# Minibinder variants against a Desulfovibrio DUF1844 domain-containing protein

The target is a DUF1844 domain-containing protein from Desulfovibrio.

Target sequence: MSQNNCGCHGSKGGPMPEVTFSTFILSLASSALVQLGEVPNPETGRVEQDLLLARHNIDVLEMLRQKTERCLEEQERRLLESILYELRMKYVIKCGPDCEKKTAESSAG

Starting binder: PPSPMTLLLMAFYAMQGPDEKVDAMERVLEAAARDRRNSREDRRKAREMLAIFRRFKRKRQKGGTPKELAQYIDQILAVVAQ

Predicted starting complex, target first:
């Protein structure tokens, strides 16, 4: 006898990891990684790039670092710093000499 | 080739997605473990991350709790921090 859990959810998948500070910042960082074009967009399967949105997510992470400056466990602090370093390096490489023009055009569009 | 930190971010993203994304990430980790452009150390880290990711996949299939699943993230973080 096969039991179908038909119904309330629209996609296959198991339970998700618990939300913590670390998993929250990993979520934001992962989104930035997709927007940088480092990995395919999971919905389209294509490598896409939105540098304005990537920069926005990096700025959110930096804001969180400042707001939590005195509250983080050492492990959380090291993770957030490592994430920011990685994403900023990738952002600079992707943005290149024409970064401000490319970002401004996305904003205006 | 993706750095261990980049692999961590990709793995975490896949962990929040459907089974198809999890399966795709498993192949990414397999490739990283074999990629000669990676250092020996980075290939070792990719192999360790792959083993942990496979355990995450099995636990999720069995209905692991959010806390149980988060333990795999902590394990992958520890590998990357080595």
């Amino acid at each position: 006898m096969s039991q179908n859990n038909c119904g309330c959810h629209g996609s296959k998948g198991g339970p998700m990891p618990e939300v913590t500070f670390s998993t929250f910042i990993l979520s934001l960082a992962s989104s930035a990684l997709v927007q940088l074009g480092e990995v395919p967009n999971p919905e389209t399967g294509r490598v896409e790039q939105d540098l304005l949105l990537a920069r926005h997510n990096i700025d959110v992470l930096e804001m969180l670092r400042q707001k939590t400056e005195r509250c983080l466990e050492e492990q959380e602090r090291r993770l957030l710093e490592s994430i920011l370093y990685e994403l900023r390096m990738k952002y600079v490489i992707k943005c290149g000499p024409d970064c401000e023009k490319k970002t401004a055009e996305s904003s205006a569009g | 080739p993706p750095s261990p930190m980049t692999l961590l971010l990709m793995a975490f993203y896949a962990m929040q997605g459907p089974d198809e994304k999890v399966d795709a990430m498993e192949r990414v980790l397999e490739a990283a473990a074999r990629d000669r452009r990676n250092s020996r150390e980075d290939r070792r880290k990719a192999r360790e991350m792959l083993a942990i990711f496979r355990r995450f996949k099995r636990k999720r299939q069995k209905g692991g709790t959010p806390k149980e699943l988060a333990q795999y993230i902590d394990q992958i973080l520890a590998v990357v921090a080595q």

All structures and changes in binding described here are computed predictions, not measurements.

## K67R

Binder K67, in helix 4, only grazes target E18. The mutation essentially leaves predicted binding as it was, and the starting design stays. Arginine also just brushes E18, suggesting that neither positive side chain forms a useful charge pair.

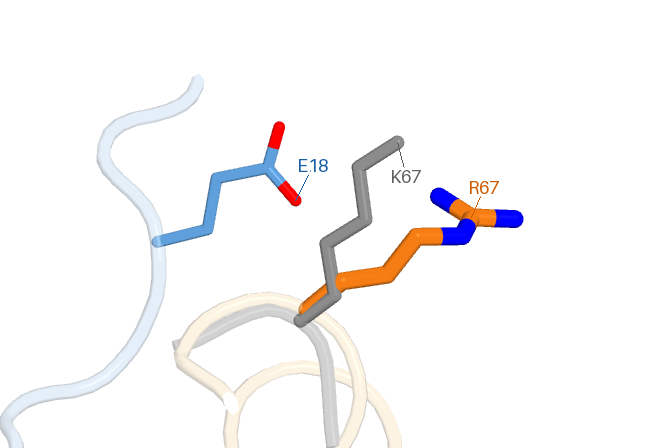
K67R beside target E18, with the old side chain gray, the new one orange and target residues blue. Throughout, dashed lines are the polar contacts of just the one model drawn; a bond that most other predictions lack is treated as absent in the text.

## M5I

Binder M5, in helix 1, rests against target S82 and E86. The M5I variant is predicted to bind far better and becomes the best design so far. Isoleucine keeps these contacts and adds target I83; its compact, branched shape may fit this helical surface better. The pose also shifts, with binder Y13 reaching target V39 and the P40 backbone, so the benefit may not be purely local.

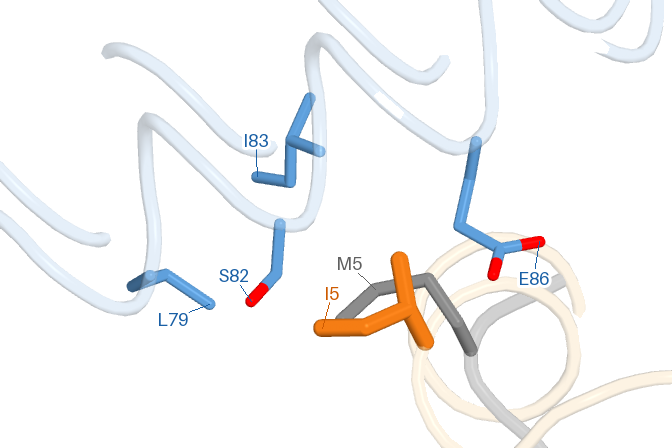
M5I with target L79, S82, I83 and E86.

## T6N

Binder T6, in helix 1, hydrogen-bonds to target E86 and K90 and lies against the latter. The computed verdict on T6N is reduced binding, so threonine stays. Asparagine retains only the bond to E86, and losing K90 probably contributes to the decline.

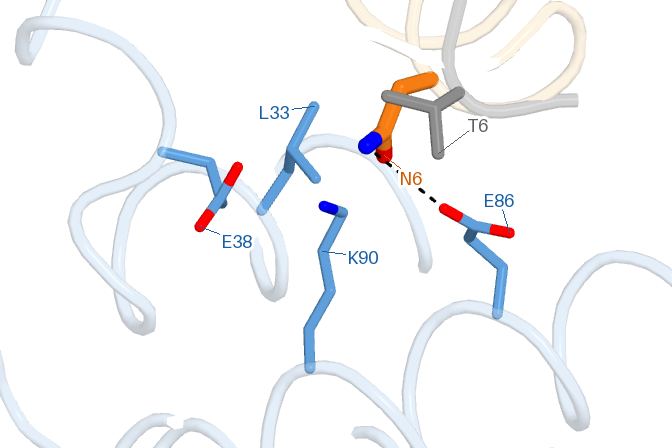
T6N with target L33, E38, E86 and K90.

## Q16M

Binder Q16, in helix 1, makes marginal contact with target P15. The predicted effect of Q16M on binding is negative, and it is dropped. Methionine settles against target M16 and P17, but binder M15 and F56 lose target P15. Rearrangement along this target loop may cost more than the new packing supplies.

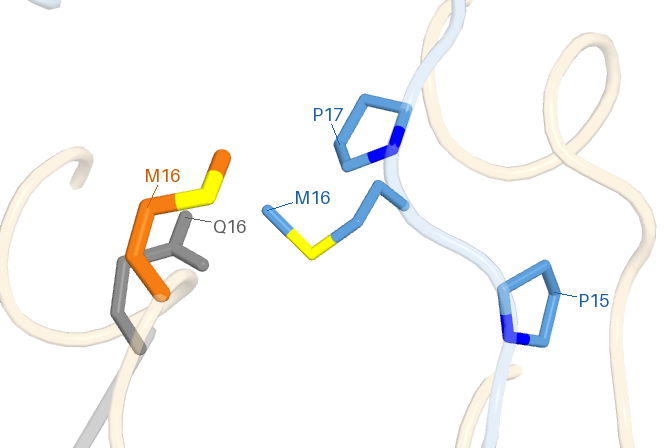
Q16M with target P15, M16 and P17.

## P66S

Binder P66, in helix 4, sits against target M16, and their backbones share a hydrogen bond. For P66S, modelled binding shows a loss relative to the best design so far, so proline remains. Serine hydrogen-bonds to the M16 backbone but gives up the packing, suggesting that the rigid, nonpolar ring matters.

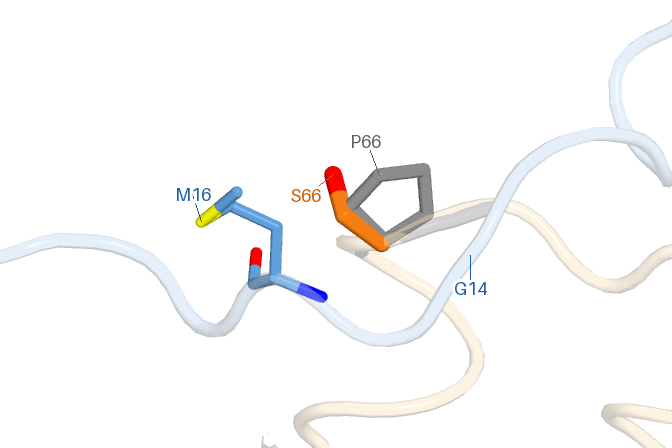
P66S with target G14 and M16, the old binder overlaid on the new pose.

## L77V

Binder L77, in helix 4, contacts target L26 and L79. In predicted binding, the L77V variant is about unchanged, and it is not adopted. Valine keeps target L79 and exchanges L26 for Q75, so a smaller hydrophobic residue appears adequate.

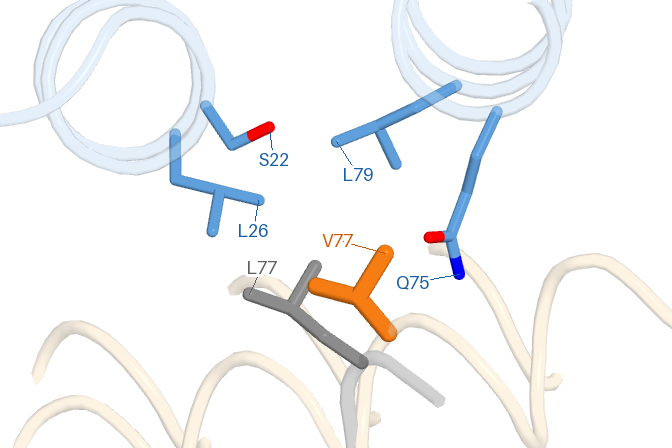
L77V with target S22, L26, Q75 and L79.

## L8Y

Binder L8, in helix 1, leans on target L26. What L8Y does is reduce predicted binding, and leucine is retained. Tyrosine still meets L26, but the pose shifts, separating binder F12 from target L26 and removing binder T6's packing against target K90. The larger ring probably fits only at its neighbours' expense.

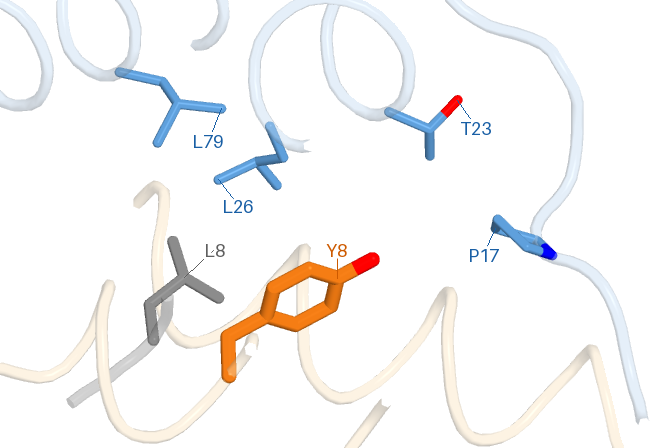
L8Y with target P17, T23, L26 and L79.

## S3K

Binder S3, in the loop before helix 1, hydrogen-bonds to target E86. The S3K variant is expected to bind worse and is set aside. Despite its complementary charge, lysine hardly engages E86. A short, well-placed hydroxyl seems more useful here than a charge on a long, flexible chain.

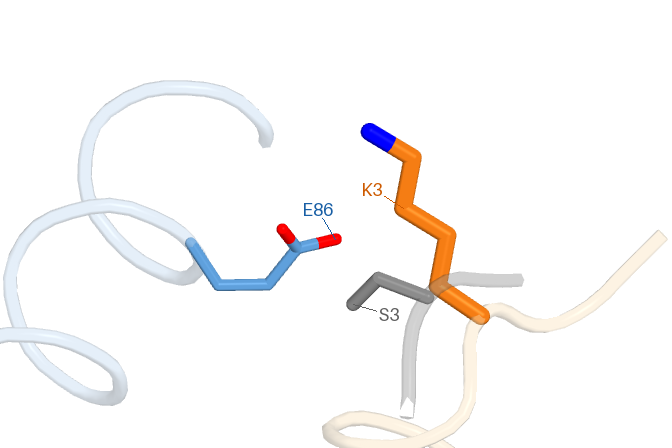
S3K with target E86.

## L69N

Binder L69, in helix 4, lies along target loop residues G13, G14 and P15. The verdict on L69N is reduced predicted binding, so leucine stays. Asparagine hydrogen-bonds to the target P15 backbone and contacts P17, while binder M15 and F56 lose P15. The new bond probably cannot offset the lost nonpolar packing and the cost of drawing an amide out of water.

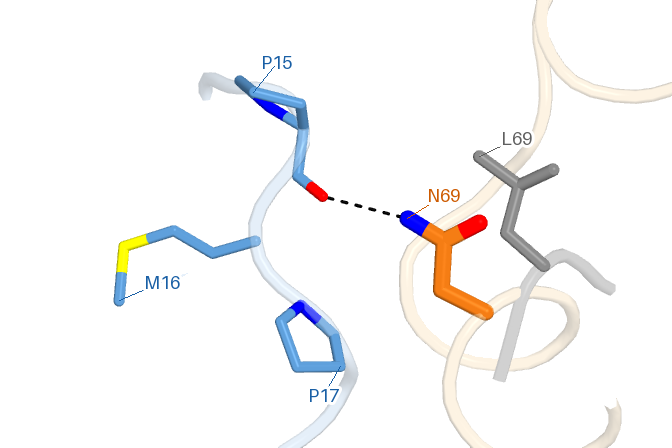
L69N with target P15, M16 and P17, the old binder overlaid on the new pose.

## L8W

Tryptophan replaces binder L8, the helix 1 partner of target L26. The effect on computed binding is strongly negative, and the mutation is discarded. Contact with L26 survives, but the pose moves: binder T6 loses its hydrogen bond to target E86, and binder L9 leaves target A29. As with tyrosine, excess bulk is the likely cause.

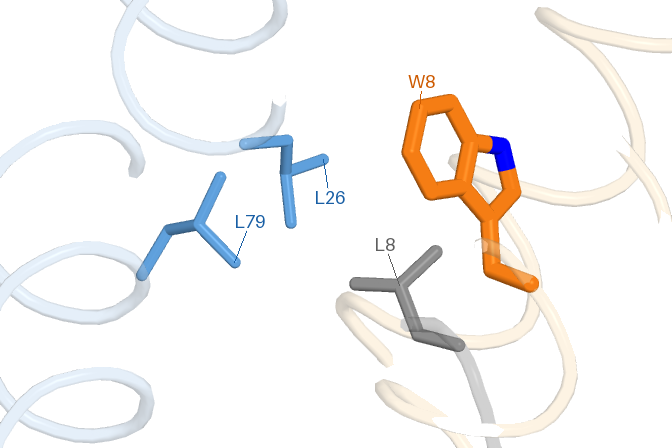
L8W with target L26 and L79.

## I73M

Binder I73, in helix 4, nestles against target P15 and P17. Predicted binding for I73M falls below that of the best design so far, which keeps isoleucine. Methionine merely skims target T23, and binder P66 loses its hold on target M16. The branched side chain may support the proline-bearing loop better than a flexible one.

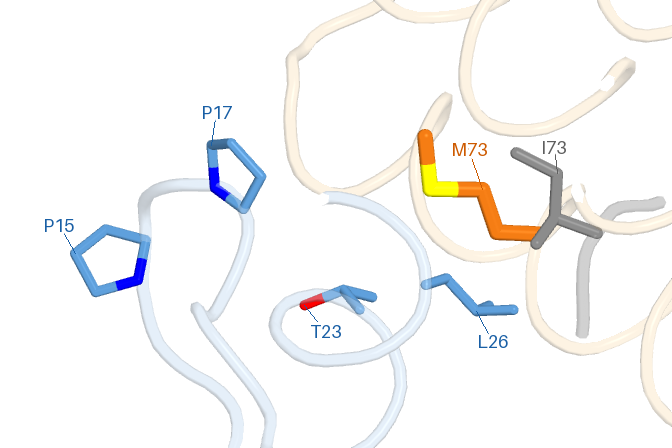
I73M with target P15, P17, T23 and L26.

## L8R

Arginine replaces binder L8, which faces target L26 from helix 1. In terms of predicted binding, the L8R variant is severely impaired, and it is not kept. The binder cannot be placed reliably, so its new contacts are unknown. Burying a charge beside L26 would plausibly be costly; together with the aromatic variants, this suggests a preference for a moderately sized aliphatic residue.

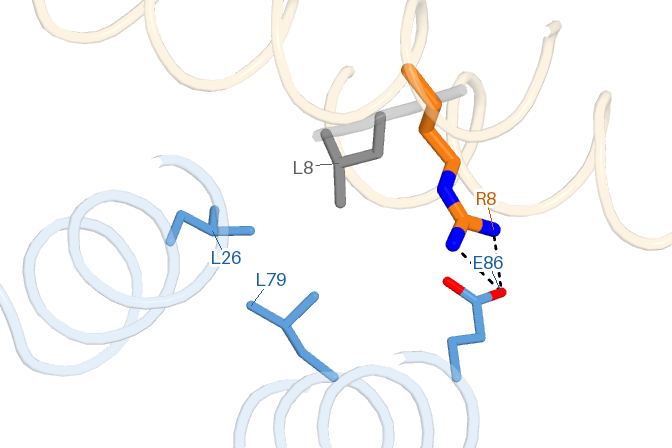
L8R with target L26, L79 and E86.

## A81L

Binder A81, near the end of helix 4, touches target Q75. What A81L does is boost predicted binding, and it joins M5I in the best design so far. Leucine lies against target R78 and L79, with a backbone hydrogen bond to R78. Its longer side chain probably covers nonpolar surface beyond alanine's reach, although contacts also change along binder helix 1.

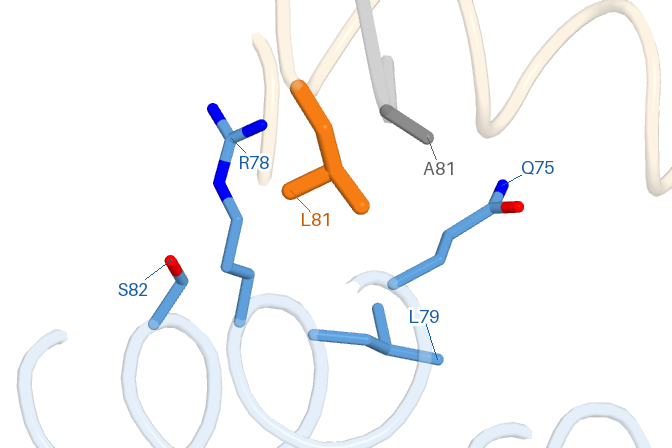
A81L with target Q75, R78, L79 and S82.

## Y13M

Binder Y13, in helix 1, now rests on target P42. The Y13M variant is predicted to bind better and is carried forward. Methionine instead contacts target S30 and V34, while binder L9 loses its backbone hydrogen bond to S30. A flexible, nonpolar chain may fit this target helix more closely than the aromatic ring can.

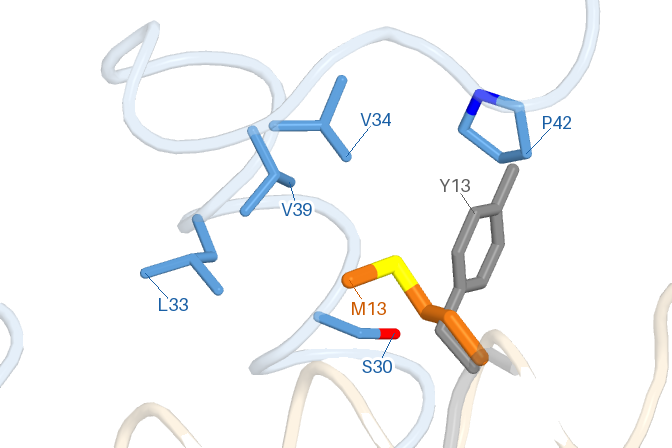
Y13M with target S30, L33, V34, V39 and P42.

## L69V

In the best design so far, binder L69 of helix 4 spans target P15, M16 and P17. The computed verdict on L69V is essentially unchanged binding, and leucine remains. Valine keeps only P17, but binder P66 and A70 gain contacts with target P15 and E18, respectively, which may compensate. Compared with L69N, made on an earlier design, this suggests that nonpolar character matters more than size.

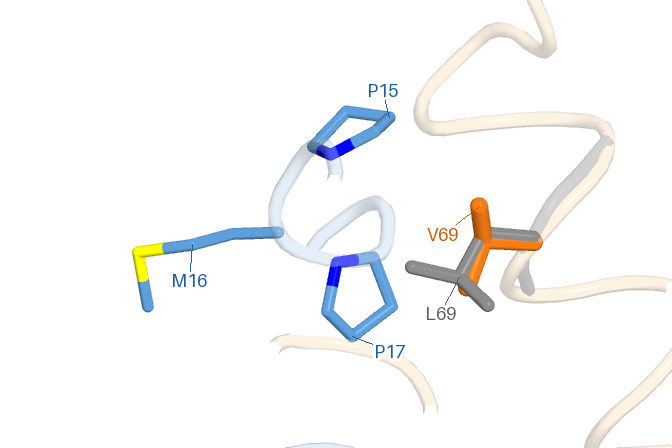
L69V with target P15, M16 and P17.

## D74T

Binder D74, in helix 4, lightly brushes target S22 and Q75. The expected effect of D74T on binding is neutral, so aspartate stays. Threonine makes only glancing contact with Q75, consistent with a peripheral position where neither residue contributes much.

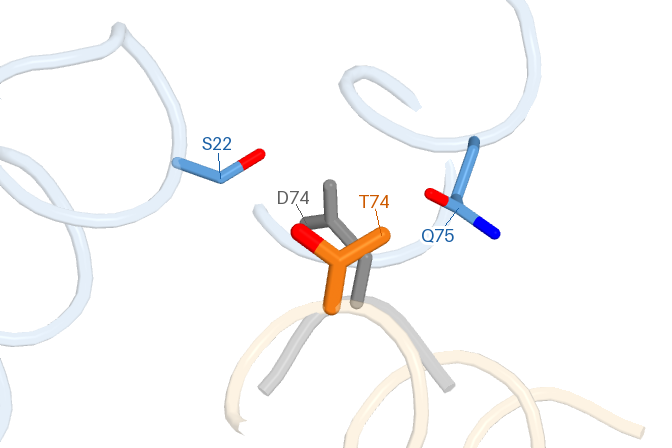
D74T with target S22 and Q75.

## G64Y

Binder G64, in the loop before helix 4, has no persistent target contact. For G64Y, modelled binding is roughly at parity with the best design so far, and glycine is retained. Tyrosine reaches target P15 as binder L69 loses it, so one contact may simply replace another.

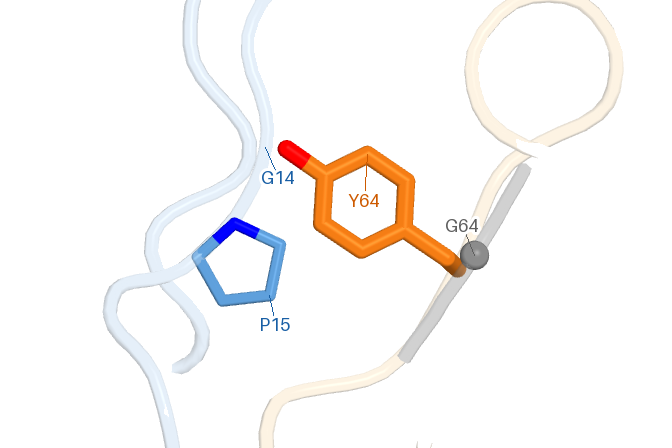
G64Y with target G14 and P15.

## M5I+Y13M+A81L

The best design overall carries M5I+Y13M+A81L. It is predicted to bind far better than the starting binder, and its interface is modelled with confidence.

Final binder: PPSPITLLLMAFMAMQGPDEKVDAMERVLEAAARDRRNSREDRRKAREMLAIFRRFKRKRQKGGTPKELAQYIDQILAVVLQ

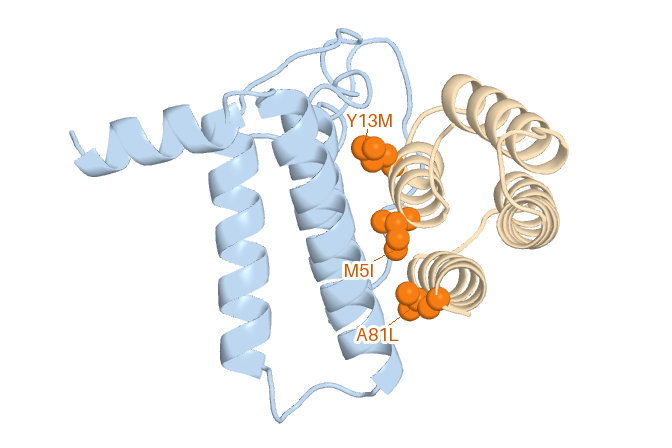
The whole final complex, with the target pale blue, the binder pale orange and the M5I+Y13M+A81L side chains as orange spheres.

The predictions favor a largely hydrophobic face formed by binder helices 1 and 4. On helix 1, they prefer branched I5 against target S82 and E86, moderately sized L8 against target L26, and flexible M13 against target S30 and V34. Binder L9, M10 and F12 complete this face but are not varied. At its edge, the small hydroxyl-bearing binder residues S3 and T6 are favored as hydrogen-bond partners for target E86.

On helix 4, the predictions favor rigid P66, a nonpolar residue at 69 and branched I73 along the target loop from P15 to E18, with binder L81 against target R78 and L79. Leucine and valine perform similarly at binder positions 69 and 77, and the mutations tried at 64, 67 and 74 make little difference.

The predictions argue against bulky aromatics or arginine at binder position 8, lysine at 3, asparagine at 6 or 69, serine at 66, and methionine at 16 or 73. A new contact or a complementary charge does not by itself improve predicted binding, particularly when existing packing or hydrogen bonds are lost in exchange.